# Design review: a nanobody against mevalonate-3-phosphate 5-kinase

The starting design was a 118-residue nanobody (VHH) set against a mostly helical face of mevalonate-3-phosphate 5-kinase from Thermoplasmatales. Every structure and binding effect described here was computed rather than measured.

Target sequence: MNSRIMFIGGVPGVGKTSISGYIARNTDIDIVLSSDYLREFLRPFAPQESHLETSVYDAWKFYGDMSDDNIIRGYLDQARPIMGGINRVIARALANGEDLIIESLYFVPDMMDEMVLKNAFLAYVYIDDPDLHRSRLEDRINYTHRNSPGSRLAAHLKEYRTIMDYSMDMARGRGIGLYSTDDYALARQRLLDDFRKFVDRR

Starting nanobody: QVQLVESGGGLVQPGGSLRLSCAASGFPVEYYFMTWVRQAPGKGPEWIAVIFGGTTKDRTDSTKGRFTISRDNAKNTLYLQMTSLKPEDTALYYCAKLKYKSDEIEYRGPGTQVTVSS

The two are predicted to dock like this:
């Protein structure tokens, strides 16, 4: 029996957690993994060069002044061990015929194993309007992360949008679907429909 | 330390072919925008092609269809396959790592000379 695997990428504030919950409820997939918790689990074991002890929005500091290039370098350092773990989790699910949804800040197509690229439904969610993105970051505490101050995350909008733009560029180069959540209800329905089509074609 | 080192240039007759190599160290080429640029004496730089992720893009019409950018991620090496060479292709060819979403060169190599002559 073929596994139903969805891997949703996106930065904080784009709605990936809420969308993953929506998809899970509408497909009866029981297991949803968040890279937020995978990151916390990996922190005590990860190599120092991954810089996982630092928030993703501060990781550029290991390379000098703030710049898009240094933000991207810091993100890629952190992504390497997490993407390695995600590759193994998806490989296990595929081998066992298990269904799985992963939602992750860390979404680097060139770090995905060929088995993942071929057999998982891959999607990257984004917000086009920066002002809407800021407001969603500020509101995020009210819906999914109740004790995390939204103003702290919104102060790092620049870093998150750089990571988002880079991830979208790499996904686009691989033909991975990009889904704007500026209209959230439309986006979640598009994702559900496209996932069902992907599963049906196999 | 970041380093880019080109090789494979030389003298070739019109209609001939060459493959240029660019060995990179200090960063993995597969995660960044990489390009080949040529510069003929007395002319400005001409961007030939860009590679990023799974996508390549030709940057100039004069080499489109004749020159192909590629890379080998395991060797951390960028290539330029040149065919149907013409005297006007004579130039210094160098590879470069671009700043994200910019034509600004972050790092470049010293280049390799290609001379197309009878």
């Amino acid at each position: 029996m073929n596994s139903r695997i969805m891997f949703i990428g996106g930065v904080p504030g784009v709605g990936k957690t809420s969308i993953s919950g929506y998809i899970a409820r509408n497909t009866d997939i029981d297991i949803v993994l968040s890279s937020d918790y995978l990151r916390e689990f990996l922190r005590p074991f990860a190599p120092q060069e991954s810089h996982l002890e630092t928030s993703v929005y501060d990781a550029w500091k290991f390379y000098g002044d703030m710049s898009d290039d240094n933000i991207i370098r810091g993100y890629l350092d952190q992504a390497r061990p997490i993407m390695g773990g995600i590759n193994r989790v998806i490989a296990r699910a595929l081998a066992n015929g298990e269904d799985l949804i992963i939602e992750s800040l860390y979404f680097v197509p060139d770090m995905m194993d060929e088995m993942v690229l071929k057999n998982a439904f891959l999607a990257y969610v984004y917000i086009d309007d920066p002002d809407l993105h800021r407001s969603r970051l500020e509101d995020r505490i009210n819906y999914t992360h109740r004790n995390s101050p939204g103003s702290r995350l919104a102060a790092h909008l620049k870093e998150y949008r750089t990571i988002m733009d880079y991830s979208m560029d790499m996904a686009r180069g691989r033909g991975i679907g990009l889904y704007s959540t500026d209209d959230y209800a439309l986006a979640r329905q598009r994702l559900l429909d496209d996932f069902r089509k992907f599963v049906d074609r196999r | 330390q970041v380093q880019l080192v080109e090789s494979g240039g030389g003298l070739v007759q019109p209609g001939g072919s060459l493959r240029l190599s660019c060995a990179a160290s200090g960063f993995p080429v597969e995660y960044y925008f990489m390009t080949w640029v040529r510069q003929a004496p007395g002319k400005g730089p001409e961007w030939i092609a860009v590679i990023f992720g799974g996508t390549t893009k030709d940057r100039t019409d004069s080499t489109k269809g004749r020159f192909t950018i590629s890379r080998d991620n395991a060797k951390n090496t960028l290539y330029l396959q040149m065919t149907s060479l013409k005297p006007e292709d004579t130039a210094l060819y160098y590879c470069a790592k671009l700043k994200y979403k910019s034509d600004e060169i972050e790092y470049r190599g010293p280049g390799t000379q290609v001379t197309v002559s009878s």

Residues are numbered sequentially along each chain. In the binder's CDR1, Tyr31 lay against target Leu76, Asp110 and Met111, and Tyr32 also met Leu76. Phe52 of CDR2 covered target Tyr166, Asp169 and Met170, while Tyr100 of CDR3 sat among target Asp68, Ile72, Asp165 and Tyr166. Framework Arg71 formed a salt bridge with target Asp110. Binder Glu30 and Glu106 lay near like charges, target Asp110 and Asp69 respectively.

All mutations were in the binder, and each variant was compared with its parent, the best design up to that point.

## p.Pro28Thr/p.Tyr31Phe/p.Phe33Tyr/p.Thr55Gly

This combination in CDR1 and CDR2 was predicted to be strongly deleterious. Apart from Tyr31, the replaced residues had been peripheral: Pro28, Phe33 and Thr55 only grazed target Arg80, Asp169 and Gly173 respectively. The variant could not be placed reliably on the target, and no single mutation could be blamed.

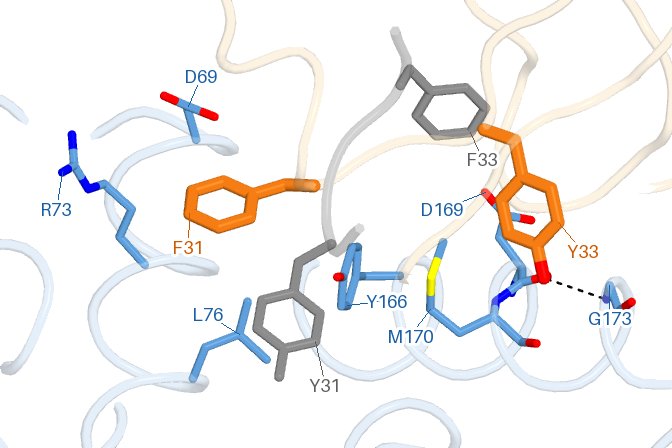
Mutations p.Tyr31Phe/p.Phe33Tyr, with old side chains in gray, new ones in orange and target residues, including Leu76, Tyr166 and Asp169, in blue. Only one of the repeated predictions is pictured each time, with dashes for its possible hydrogen bonds; the discussion ignores those that don't recur across predictions.

## p.Tyr32Phe/p.Phe52Leu/p.Lys99Asn/p.Lys101Thr

With these mutations the modelled interaction became much weaker, and no dependable pose emerged. Binder Tyr32 had met target Leu76, while the CDR3 lysines had rested on target Asp69 and brushed Asp169. Losing the broad Phe52 ring over target Tyr166 and Met170 may have mattered, but that change was not isolated.

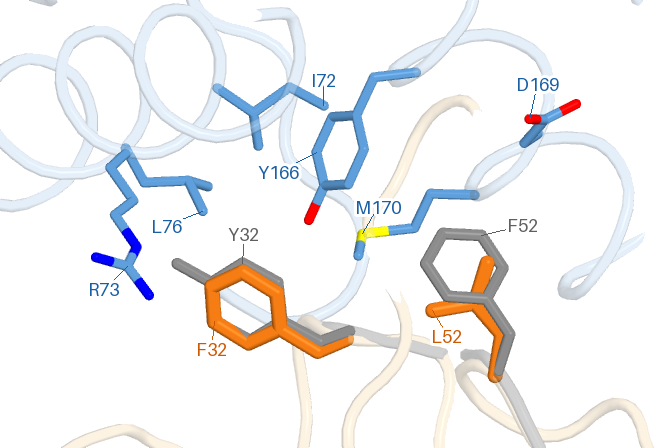
Mutations p.Phe52Leu/p.Tyr32Phe laid onto the parent's pose, near target Leu76, Tyr166 and Met170.

## p.Tyr31Phe

Alone, p.Tyr31Phe was predicted to be beneficial, and it was carried forward. Phe31 kept the tyrosine's contacts with target Leu76, Asp110 and Met111 and its backbone hydrogen bond to Tyr166, and also reached target Val108 and Met170. Removing the hydroxyl probably suited this largely nonpolar patch, where a polar group would be costly to bury. The earlier combination had concealed this benefit.

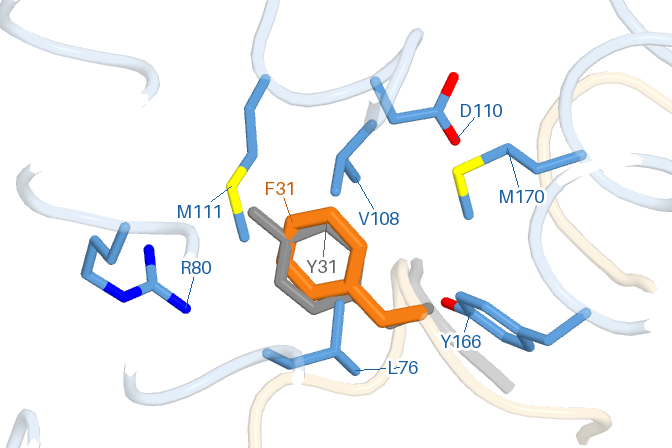
Mutation p.Tyr31Phe among target Leu76, Val108, Met111 and Met170.

## p.Phe31Gln

Glutamine at the same position was predicted to be strongly deleterious. The packing of Phe31 against target Leu76, Val108 and Met111 gave way to an uncertain pose. A flexible, polar amide presumably could not replace an aromatic ring on that surface.

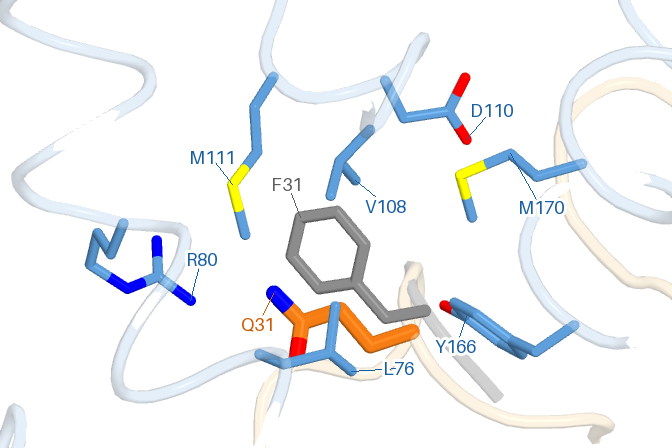
Mutation p.Phe31Gln laid onto the parent's pose, beside target Leu76, Val108 and Met111.

## p.Tyr32Phe

The modelled interaction grew stronger with p.Tyr32Phe, and this variant became the parent. Where Tyr32 had met only target Leu76, Phe32 also lay against Ile72 and Arg73 along the same helix. The less polar ring probably fitted better against the hydrocarbon portions of those side chains. Nearby, binder Glu106 replaced Lys99 in packing against target Asp69.

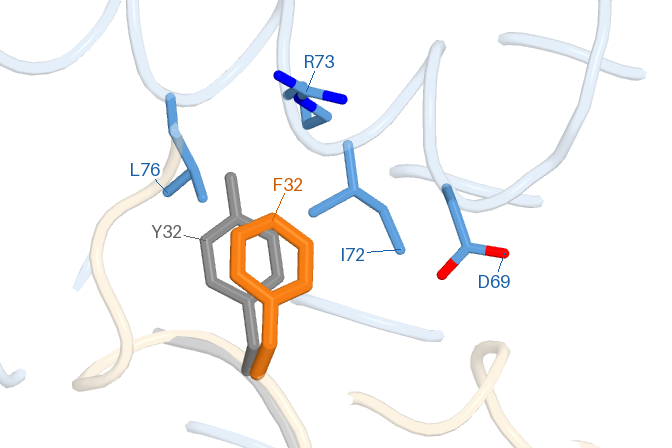
Mutation p.Tyr32Phe beside target Ile72, Arg73 and Leu76.

## p.Pro28Gln/p.Lys97Gly/p.Lys99Asn/p.Tyr100Met

This set was predicted to be highly deleterious and yielded no trustworthy pose. Binder Pro28 and Lys99 had made only glancing contacts. However, Lys97 had formed a salt bridge with target Asp69, and Tyr100 had both packed and hydrogen-bonded around target Asp165 and Tyr166. Removing that charge and ring together plausibly undermined CDR3.

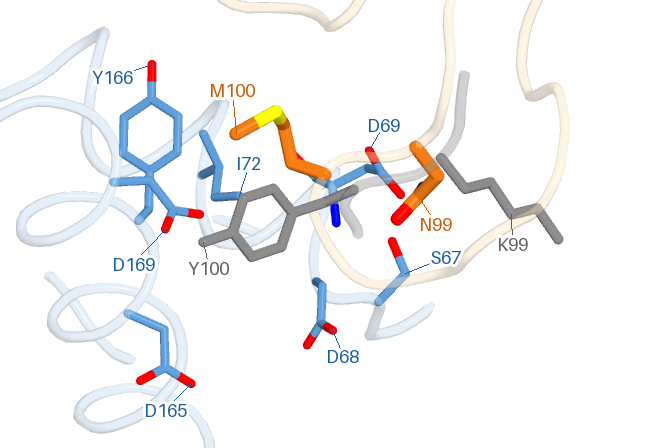
Mutations p.Tyr100Met/p.Lys99Asn laid onto the parent's pose, near target Asp69, Ile72 and Tyr166.

## p.Glu30Gln/p.Phe33Tyr/p.Tyr100Phe/p.Lys101His

Together these mutations were predicted to be beneficial, and all were carried forward. Gln30 replaced a negative charge near target Asp110 with a neutral amide that rested on that residue and hydrogen-bonded to its backbone. Phe100 kept the tyrosine's packing and its backbone hydrogen bond to target Asp69, but lost the hydroxyl's bonds to target Asp169 and the backbone of Asp165 and Tyr166. Asp169 instead bonded to binder Tyr33 and His101, whose predecessors had made little or no steady contact.

Elsewhere, binder Arg71 regained its salt bridge with target Asp110, and binder Glu106 formed one with target Arg73. That arginine also came near binder Lys97 and lost a bond to the binder's Gly26 backbone, while Phe31 lost contact with target Met170. Reduced repulsion at Asp110 and new partners for Asp169 may have helped, but this variant could not apportion the credit.

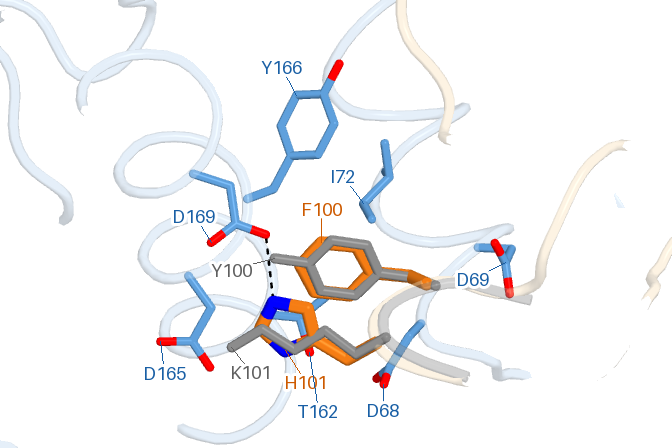
Mutations p.Tyr100Phe/p.Lys101His near target Ile72, Asp165, Tyr166 and Asp169.

## p.Pro28Thr

The modelled interaction weakened with p.Pro28Thr. The CDR1 proline had only skimmed target Arg80, whereas threonine hydrogen-bonded to target Asp69 and Arg73 in a shifted pose. Binder Phe31 left target Val108 and picked up Asp69, Ile72 and Arg73, and binder Gln30 lost its hold on target Asp110. The new bonds apparently did not repay that displacement.

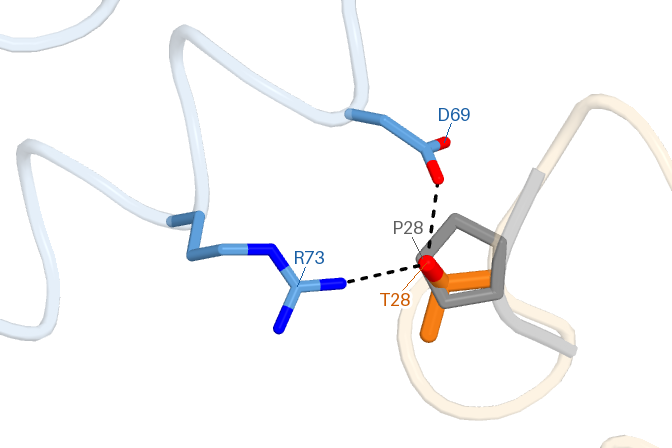
Mutation p.Pro28Thr near target Asp69 and Arg73, with the parent laid onto the new pose.

## p.Phe100Ile

Isoleucine at this CDR3 position was predicted to be strongly deleterious. It lay against target Asp68, Asp69 and Ile72 but no longer reached Asp165 or Tyr166. The salt bridges of binder Arg71 and Glu106 also disappeared, as did the packing of His101 against target Asp169. A shorter, branched side chain seemed unable to span the two helices as the ring had.

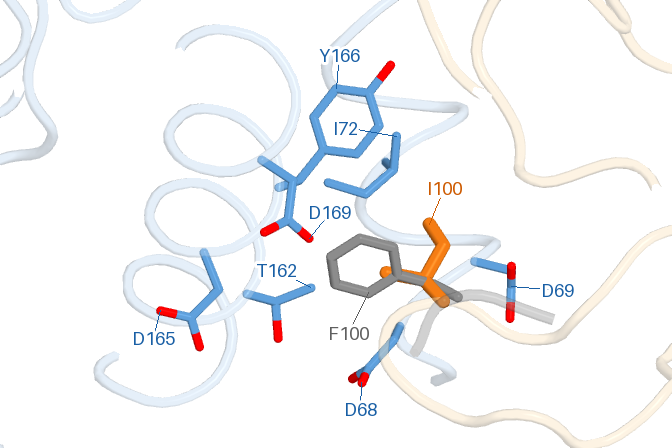
Mutation p.Phe100Ile among target Asp68, Ile72, Asp165 and Tyr166.

## p.Gly53Glu

This CDR2 mutation made the modelled interaction far weaker. Gly53 had lightly touched target Asp110, and the variant had no reliable placement. Glutamate may have repelled that aspartate, crowded the interface or disturbed a loop shape that needed glycine.

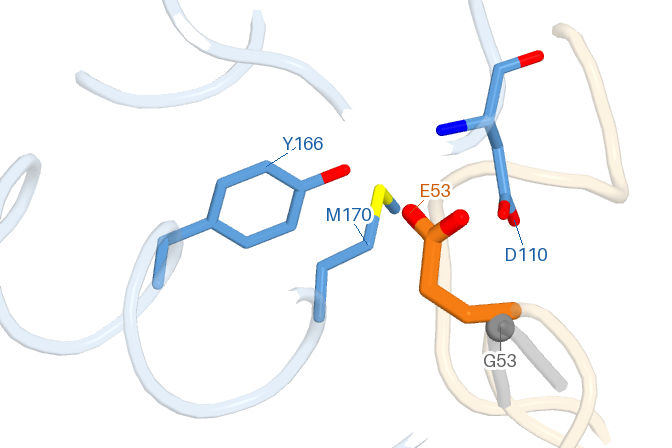
Mutation p.Gly53Glu laid onto the parent's pose, near target Asp110, Tyr166 and Met170.

## p.Gln30Asn/p.Tyr33Thr/p.Lys99His/p.His101Ala

The prediction for this group was strongly deleterious, with the pose left unresolved. Binder Lys99 had been marginal, but Gln30 had bonded to the backbone of target Asp110, and Tyr33 and His101 to target Asp169. The shorter replacements probably could not maintain those bonds, although their separate effects remained unknown.

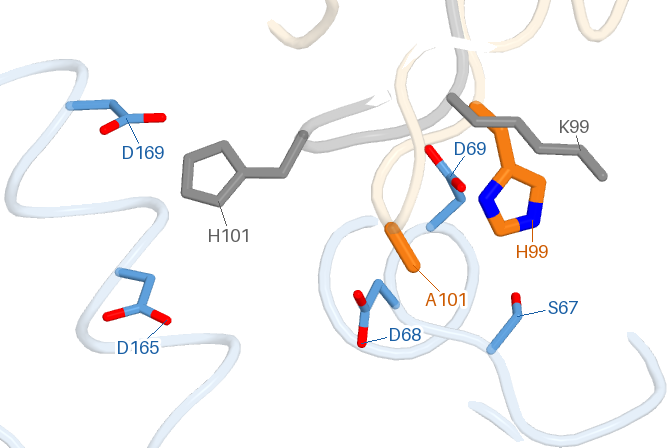
Mutations p.His101Ala/p.Lys99His laid onto the parent's pose, near target Asp69, Asp165 and Asp169.

## p.Phe31Tyr/p.Thr55Ser/p.Glu106Asp/p.Tyr107Phe

This variant was predicted to be deleterious. Tyr31 kept most of the phenylalanine's contacts, but both it and binder Gln30 lost target Asp110. The shorter Asp106 gave up the salt bridge to target Arg73 while staying near the like charge of Asp69. Binder positions 55 and 107 had little contact before or after. The losses at Asp110 and Arg73 plausibly outweighed gains elsewhere, including a backbone bond from binder Gly26 to Arg73.

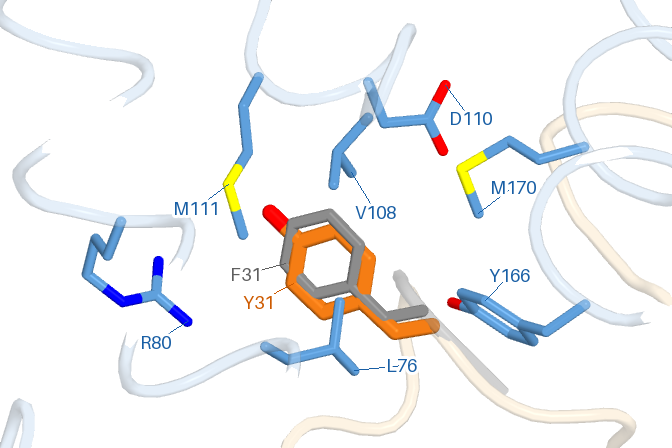
Mutation p.Phe31Tyr among target Leu76, Val108, Asp110 and Met111.

## p.Lys99Gln

With p.Lys99Gln the modelled interaction became much weaker. Both side chains merely brushed target Asp69, so direct contacts did not explain the result. Binder His101 switched from target Asp169 to Asp68 and Asp165, and binder Glu106 lost its bridge to target Arg73. Lysine may have organized CDR3 or offered a favorable charge near this acidic surface.

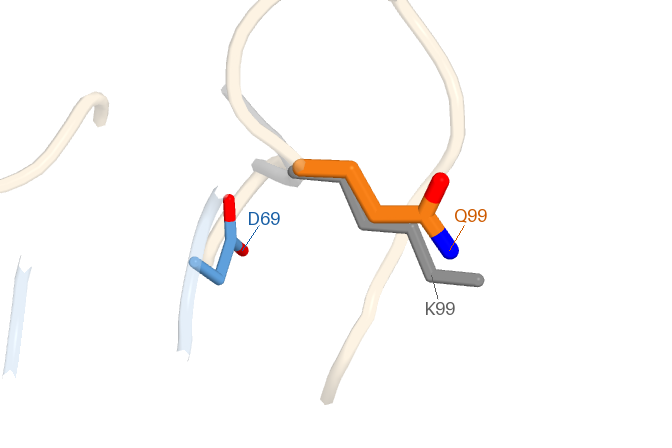
Mutation p.Lys99Gln beside target Asp69.

## p.Thr55Ser

This CDR2 mutation was predicted to be neutral, and the parent was retained. Serine, like threonine, only grazed target Gly173, suggesting that the methyl group contributed little at the rim of the interface.

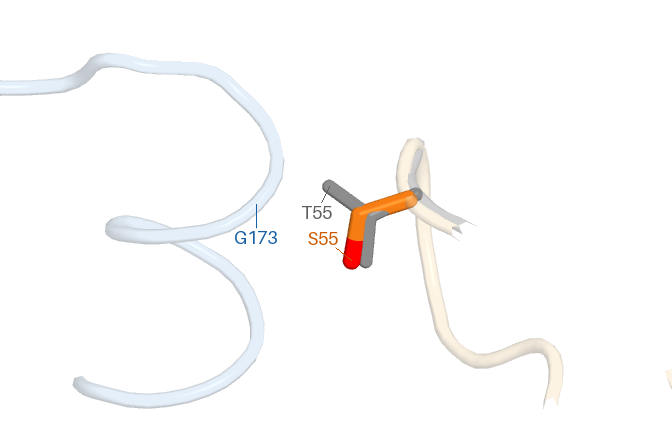
Mutation p.Thr55Ser beside target Gly173.

## p.Phe100Tyr

Restoring tyrosine at position 100 was predicted to be strongly deleterious. The ring kept its packing, and the hydroxyl again bonded to target Asp169 and the backbone of Asp165 and Tyr166. However, binder Tyr33 lost its hydrogen bond to Asp169, and His101 its packing there. The hydroxyl may have competed with these neighbors, or cost more to bury than its bonds returned. This reversion isolated a preference for phenylalanine in this parent.

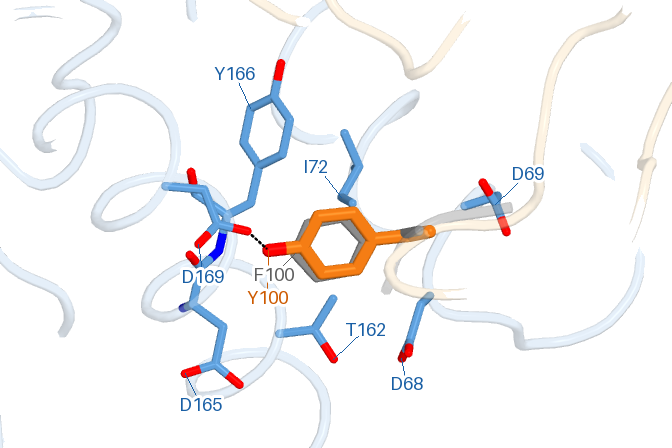
Mutation p.Phe100Tyr near target Asp165, Tyr166 and Asp169.

## p.Phe31Tyr/p.Tyr33Arg/p.Phe100Tyr/p.Glu106Leu

These mutations left the modelled interaction far weaker. Tyr31 preserved the parent's contacts, but Arg33 found no steady partner despite its positive charge, and binder His101 lost target Asp169. Tyr100 regained its hydroxyl bonds while losing its packing against target Asp68 and Asp165 and its backbone bond to Asp69. Leu106 rested on target Asp69 but could not form the salt bridge to Arg73. Since p.Phe100Tyr had been strongly deleterious alone, it probably contributed here.

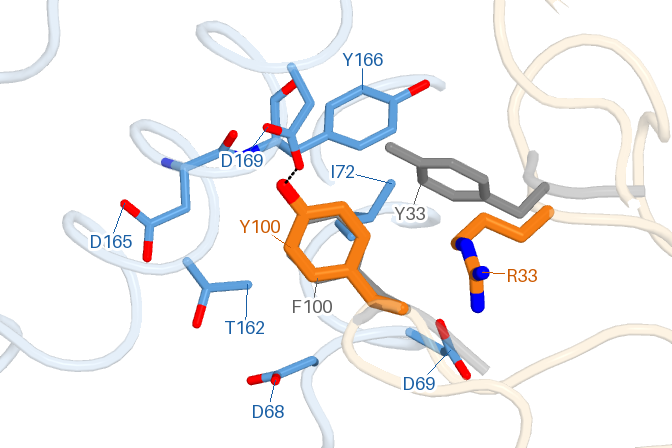
Mutations p.Phe100Tyr/p.Tyr33Arg near target Ile72, Tyr166 and Asp169.

## The resulting design

The best design carried p.Glu30Gln/p.Tyr31Phe/p.Tyr32Phe/p.Phe33Tyr/p.Tyr100Phe/p.Lys101His. Its modelled interaction was much stronger than that of the starting nanobody, and its interface was predicted with confidence.

Final nanobody: QVQLVESGGGLVQPGGSLRLSCAASGFPVQFFYMTWVRQAPGKGPEWIAVIFGGTTKDRTDSTKGRFTISRDNAKNTLYLQMTSLKPEDTALYYCAKLKFHSDEIEYRGPGTQVTVSS

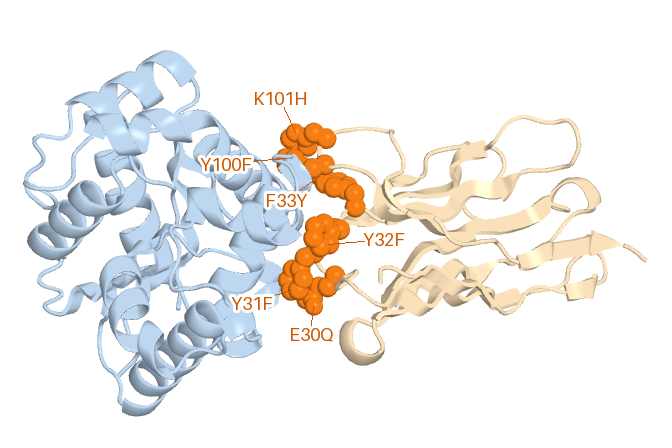
The whole final complex, with the target in pale blue, the binder in pale orange and side chains that differ from the start as orange spheres.

## What the predictions favored

The predictions favored an aromatic, nonpolar core: binder Phe31 on target Leu76, Val108 and Met111, Phe32 along target Ile72, Arg73 and Leu76, and Phe100 between target Ile72 and Tyr166. Phenylalanine outperformed tyrosine in single mutations at each position. Binder Phe52 extended this core over target Tyr166 and Met170, though it was never varied alone.

Around the core, the preferred design met the target's acids with hydrogen-bonding or positive side chains: Gln30 and Arg71 at target Asp110, Tyr33 and His101 at target Asp169, and Lys97 at target Asp69. Binder Glu106 paired with target Arg73. Support for these came only from contacts and combined mutations. Single mutations favored keeping binder Pro28, Gly53 and Lys99 despite their sparse contacts, while position 55 accepted threonine or serine.

The predictions argued against a polar amide at binder position 31, isoleucine or a ring hydroxyl at 100, glutamate at 53 and loss of the lysine at 99. They also disfavored new hydrogen bonds that came at the expense of established contacts with target Asp110 or Asp169.